Substitutions in an antibody Fv against flagellar assembly protein H

The antibody covered a largely helical surface of flagellar assembly protein H from Bacillota, where many glutamates lie among tyrosine, isoleucine and proline side chains. Every structure and binding outcome described here came from computational prediction, and none was measured.

Target: MERIQEEMVKMSQDERDRYLYLREAMAASDRVSQLQSAENRGRREGKEEGRKEGIYQGKILTQISMIQKKVKKNKNLEQIVDELEEPMEEIKPIYDQVKQHPDKTAEEIYNLINNE

Starting antibody: VH: DVQLQESGPSLVKPSQTLSLTCSVTGDSVRYGIWSWIRKFPGNRLEYMGYVYLGRITSYNPSLKSRISITRDTSKNQYYLDLNSVTTEDTATYYCANLRYMYWGQGTLVTVSA VL: DIVLTQSPATLSVTPGNSVSLSCRASQSVSSHLHWYQQKSHESPRLLIKYASRSVSGIPSRFRGRGRGTRFRLSINSVETEDFGMYFCQQSSSSPLTFGGGTKLEIK

Numbering is sequential along each chain. Antibody residues are marked heavy or light, and unmarked residues belong to the target. Each candidate was made from, and compared with, the best sequence so far, called the working design.

1. Heavy Y31R+Y52F was expected to enhance affinity and became the working design. In CDR-H1, heavy Tyr31 had rested against Lys52, Glu53 and Tyr56. Arginine preserved that packing and exchanged a hydrogen bond to the Glu53 backbone for salt bridges with Glu49 and Glu53. In CDR-H2, heavy Phe52 stayed on Pro93 but left Glu90. Charge pairing plausibly helped, although neither substitution was tested alone.

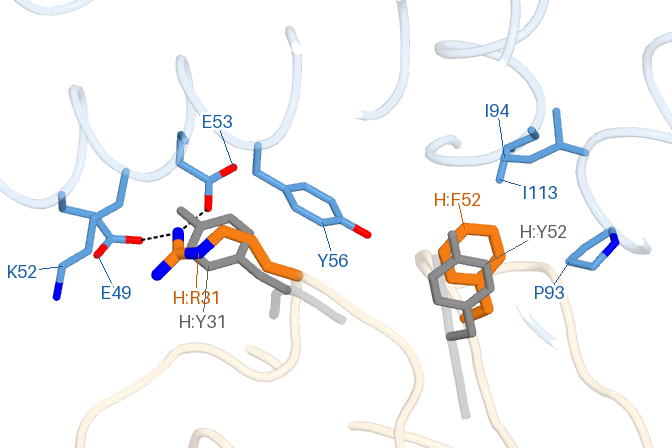
Heavy Y31R+Y52F, with old side chains in gray, new ones in orange, and target residues including Glu49, Glu53 and Pro93 in blue. These views use one predicted model apiece and draw its polar contacts as dashes; the discussion ignores those that don't recur across predictions.

2. With heavy R31M + light L96H, expected affinity fell sharply, and the candidate was discarded. The complex could not be modelled reliably, leaving the new contacts unknown. Methionine cannot form the salt bridges of heavy Arg31, but histidine may also have fitted poorly where light Leu96 had met Glu89.

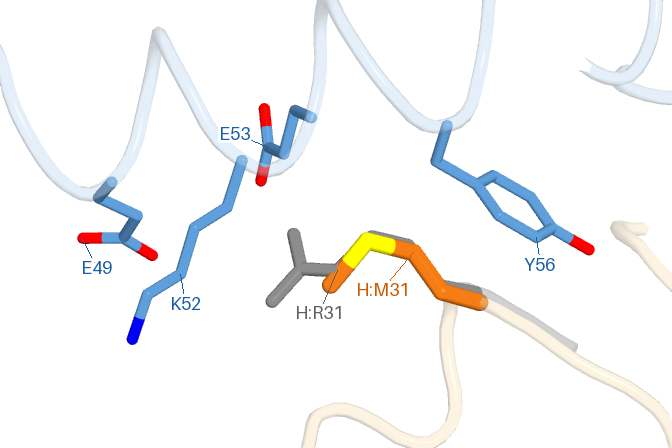
Heavy R31M beside Glu49, Lys52, Glu53 and Tyr56.

3. Light S92W+L96V, both in CDR-L3, was expected to enhance affinity and was carried forward. Light Ser92 had only grazed Val81 and Met88, whereas tryptophan spread across Glu78, Val81 and Asp82, probably burying more surface. Light Val96 replaced the leucine's packing against Glu89 with a hydrogen bond from its own backbone. Either change could have contributed.

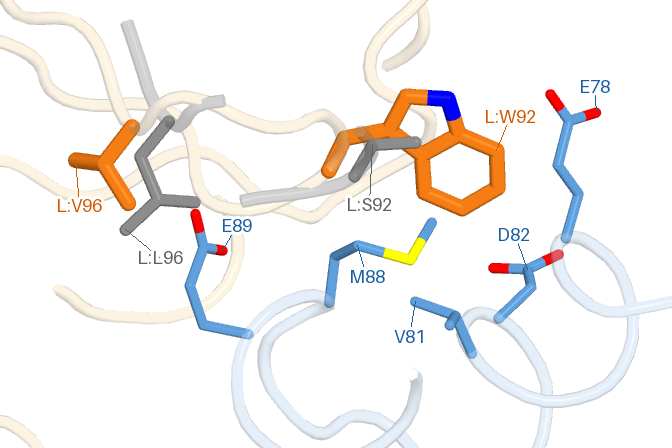
Light S92W+L96V with Glu78, Val81, Asp82, Met88 and Glu89.

4. Heavy R31I + light P95E was expected to reduce affinity greatly and was rejected. Heavy Ile31 lay against Tyr56 and Ile60 without either salt bridge, and neighbouring heavy Gly32 lost its backbone hydrogen bond to Tyr56. Light Pro95 had brushed Glu89, while the glutamate found no stable partner. Hydrophobic contact apparently failed to offset these losses.

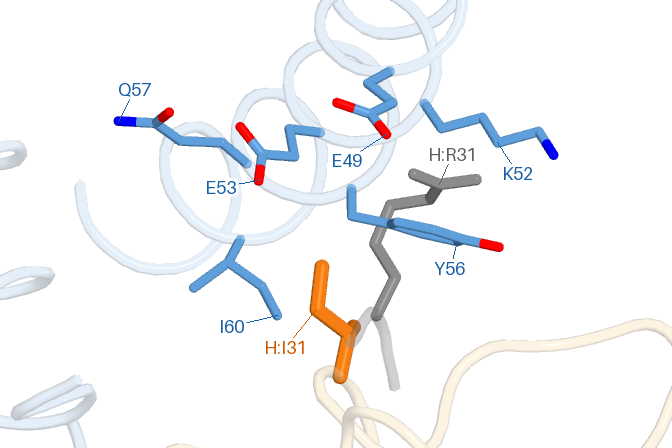
Heavy R31I among target residues including Glu49, Glu53, Tyr56 and Ile60.

5. Reduced affinity was expected for heavy R30Q + light S30K, so the working design stood. Heavy Arg30 had formed a salt bridge with Glu53, which neutral glutamine scarcely reached. In CDR-L1, light Ser30 had hydrogen-bonded to Asp82, but lysine merely leaned on it. The loss of polar interactions on both chains offered a likely explanation.

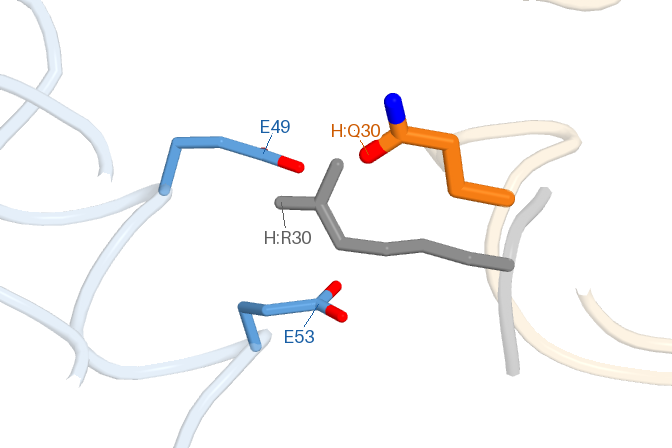
Heavy R30Q near Glu49 and Glu53.

6. Heavy L53F+G54T brought a large reduction in expected affinity and was set aside. Heavy Phe53 retained the leucine's contacts with Tyr56, Ile113 and Asn114 and added Tyr110. Heavy Thr54 hydrogen-bonded to the Ile113 backbone and met Asn114, where glycine had made little contact. These gains did not explain the result, though larger side chains may have strained CDR-H2.

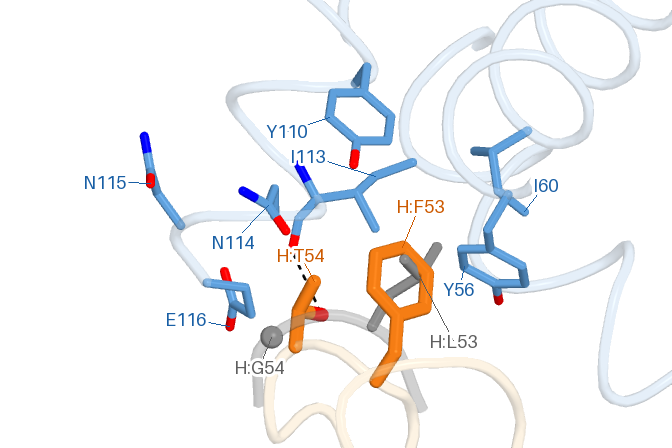
Heavy L53F+G54T with target residues including Tyr56, Tyr110, Ile113 and Asn114.

7. Heavy R31D + light W92S was expected to reduce affinity severely and was not kept. No dependable binding arrangement emerged. Heavy Asp31 would bring negative charge toward Glu49 and Glu53, the arginine's former partners, while light Ser92 would lack the ring that had covered Val81. Both chains may therefore have lost their hold.

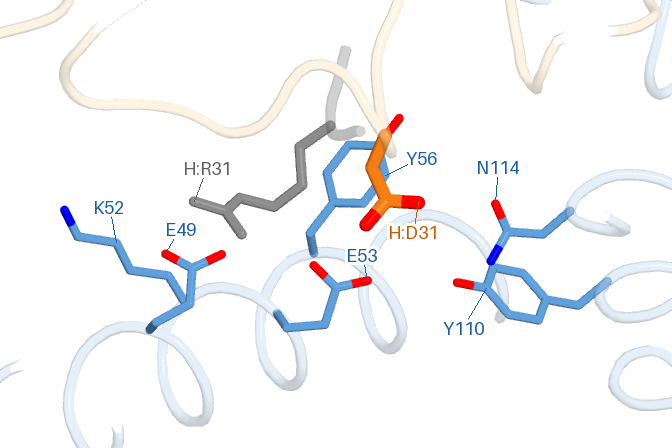
Heavy R31D laid onto the earlier design's pose, near Glu49, Lys52, Glu53 and Tyr56.

8. For heavy G32N + light S91T, the expectation was reduced affinity, and the pair was dropped. Heavy Asn32 kept the backbone hydrogen bond to Tyr56. Light Thr91, like the serine, sat against Pro87 and bonded backbone to backbone with Met88. The extra bulk added no contacts, and the cause of the decline was unclear.

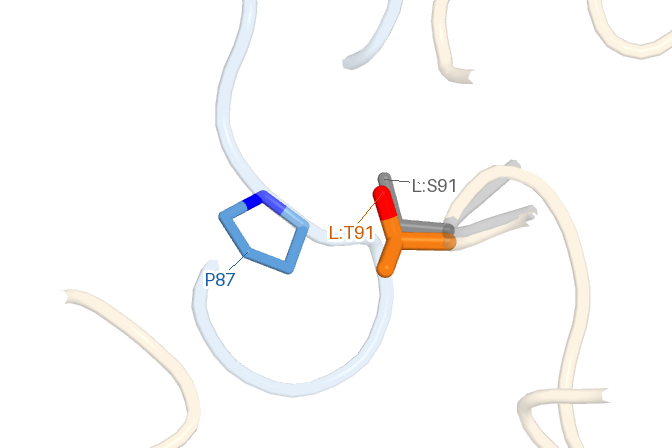
Light S91T beside Pro87, with the old binder laid onto the new pose.

9. Heavy Y50V + light R53K was expected to leave affinity about unchanged and was not adopted. In CDR-L2, lysine conserved the arginine's charge and its salt bridge with Glu85. Heavy Val50 gave up the tyrosine's packing and hydrogen bond at Glu89, but heavy Tyr47 took up similar interactions with that glutamate, perhaps compensating.

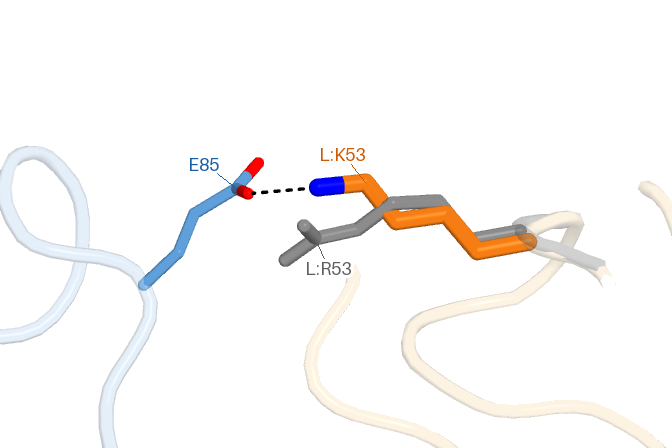
Light R53K next to Glu85.

10. A steep reduction in affinity was expected from heavy R31Q + light S30D, and the working design was retained. The prediction gave no trustworthy placement of the antibody. Glutamine lacks the charge that had paired heavy Arg31 with Glu49 and Glu53, and light Asp30 could have repelled Asp82, the serine's hydrogen-bond partner.

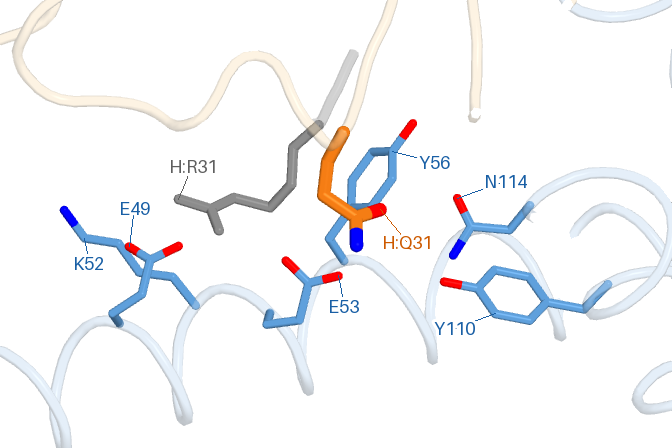
Heavy R31Q superimposed on the earlier design's pose, beside Glu49, Lys52, Glu53 and Tyr56.

11. Light S30R+W92S was expected to reduce affinity and went no further. Light Arg30 turned the hydrogen bond with Asp82 into a salt bridge, but light Ser92 only skimmed Glu78, Val81 and Met88. The new charge pair seemingly could not replace the broad packing of tryptophan, although the arginine may have carried its own cost.

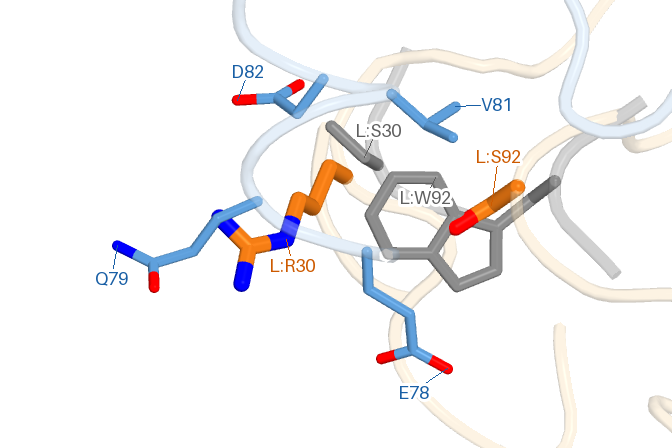
Light S30R+W92S with Glu78, Gln79, Val81 and Asp82.

12. With heavy R30L+G54D, expected affinity was much reduced, and neither substitution was kept. Heavy Leu30 forfeited the salt bridge to Glu53 and made only glancing contact with Tyr56. Heavy Asp54 engaged Asn114 more closely than glycine had, through packing and a backbone hydrogen bond. Lost positive charge, as in candidate 5, or lost glycine flexibility, as in candidate 6, may have outweighed that gain.

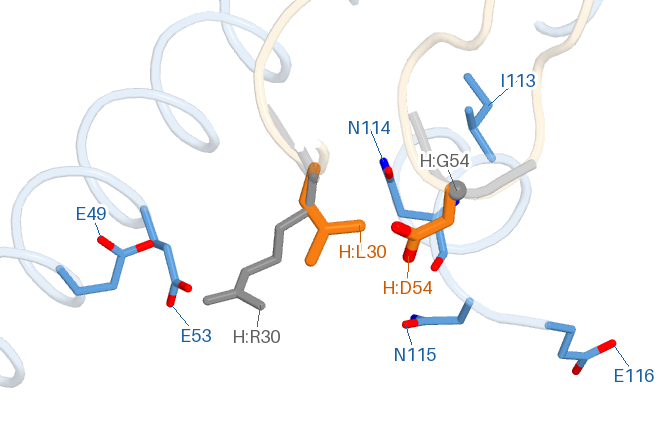
Heavy R30L+G54D with target residues including Glu49, Glu53, Ile113 and Asn114.

13. Light H32E+V96Y was expected to enhance affinity and entered the working design. In CDR-L1, light His32 had hydrogen-bonded to the backbones of Val81 and Glu86. Glutamate instead nestled against Pro87 and Met88 and bonded to the backbones of Met88 and Glu89. A carboxylate can accept hydrogen bonds from backbone amides, which may have outweighed repulsion from the nearby Glu89 side chain. Light Tyr96 lost the valine's backbone bond and hardly met Glu89, while heavy Arg55 gained a backbone bond with Ile113. The benefit may thus have involved a wider shift of the interface.

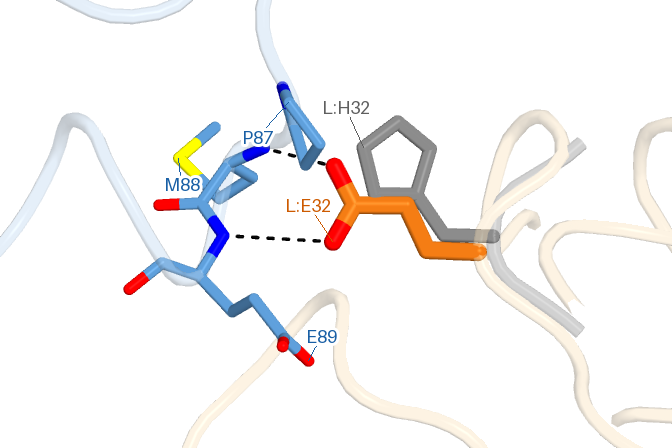
Light H32E beside Pro87, Met88 and Glu89, with the old binder laid onto the new pose.

14. Heavy L53E + light S91D was expected to reduce affinity drastically and was abandoned. The modelled complex was too uncertain to define contacts. Heavy Glu53 would put a charge where leucine had lain against Tyr56, Ile113 and Asn114. Light Asp91 might have repelled Glu89, to which the serine was by then hydrogen-bonded.

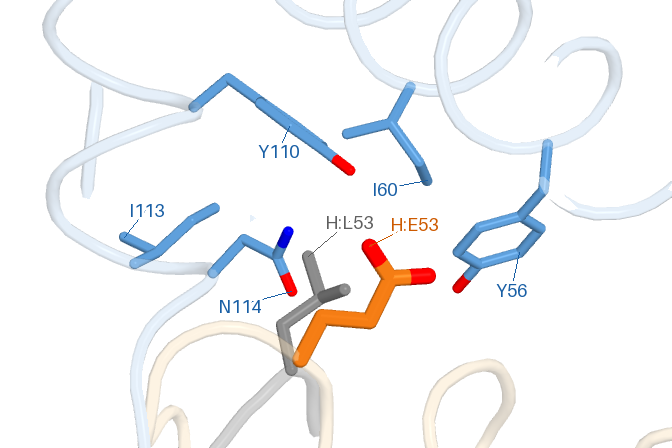
Heavy L53E placed on the earlier design's pose, with Tyr56, Ile60, Tyr110, Ile113 and Asn114.

15. Heavy Y50F+I56L reduced the expected affinity, leaving the working design in place. Heavy Phe50 settled against Pro93, which the tyrosine had only brushed, and heavy Leu56 kept the isoleucine's contacts with Pro93, Gln97 and Ile113. Nothing local accounted for the decline, although light Glu32 lost its hydrogen bond to the Glu89 backbone.

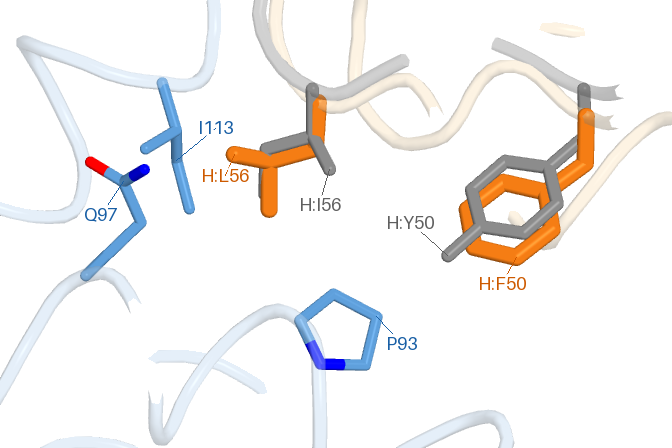
Heavy Y50F+I56L with Pro93, Gln97 and Ile113.

The best design was candidate 13, whose predicted affinity was far above that of the starting antibody. Relative to the start, it carried heavy Y31R+Y52F and light H32E+S92W+L96Y.

Final antibody: VH: DVQLQESGPSLVKPSQTLSLTCSVTGDSVRRGIWSWIRKFPGNRLEYMGYVFLGRITSYNPSLKSRISITRDTSKNQYYLDLNSVTTEDTATYYCANLRYMYWGQGTLVTVSA VL: DIVLTQSPATLSVTPGNSVSLSCRASQSVSSELHWYQQKSHESPRLLIKYASRSVSGIPSRFRGRGRGTRFRLSINSVETEDFGMYFCQQSWSSPYTFGGGTKLEIK

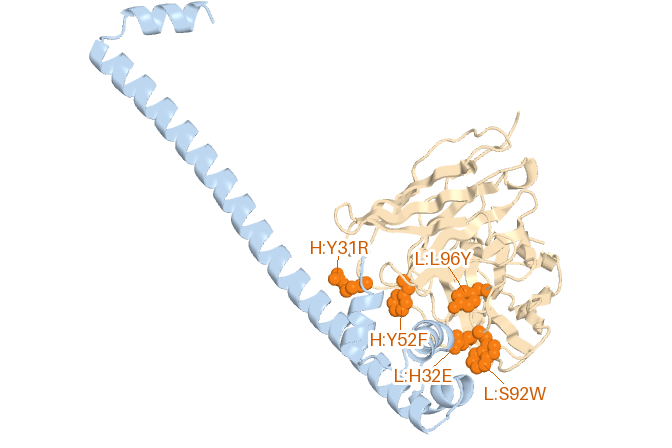
The final complex, with the target pale blue, the antibody pale orange and side chains that differ from the start as orange spheres.

Because substitutions came in pairs, preferences at single positions remained inferences. On the heavy chain, the predictions favored a long, positive side chain at position 31 facing Glu49 and Glu53, and hydrophobic residues at 52, 53 and 56 over Tyr56, Pro93 and Ile113. Heavy Arg99, never varied, paired with Glu90. On the light chain, they favored a large aromatic at 92 against Glu78 and Met88, a hydrogen-bond acceptor at 32 for the backbone of Met88 and Glu89, and serine at 91.

The predictions disfavored candidates that removed heavy Arg30, heavy Arg31 or light Trp92, or replaced heavy Gly32, heavy Gly54 or light Ser30. They also argued against a charge or an aromatic ring at heavy 53, and against acidic side chains at heavy 31, light 30 and light 91, where the target presented carboxylates of its own.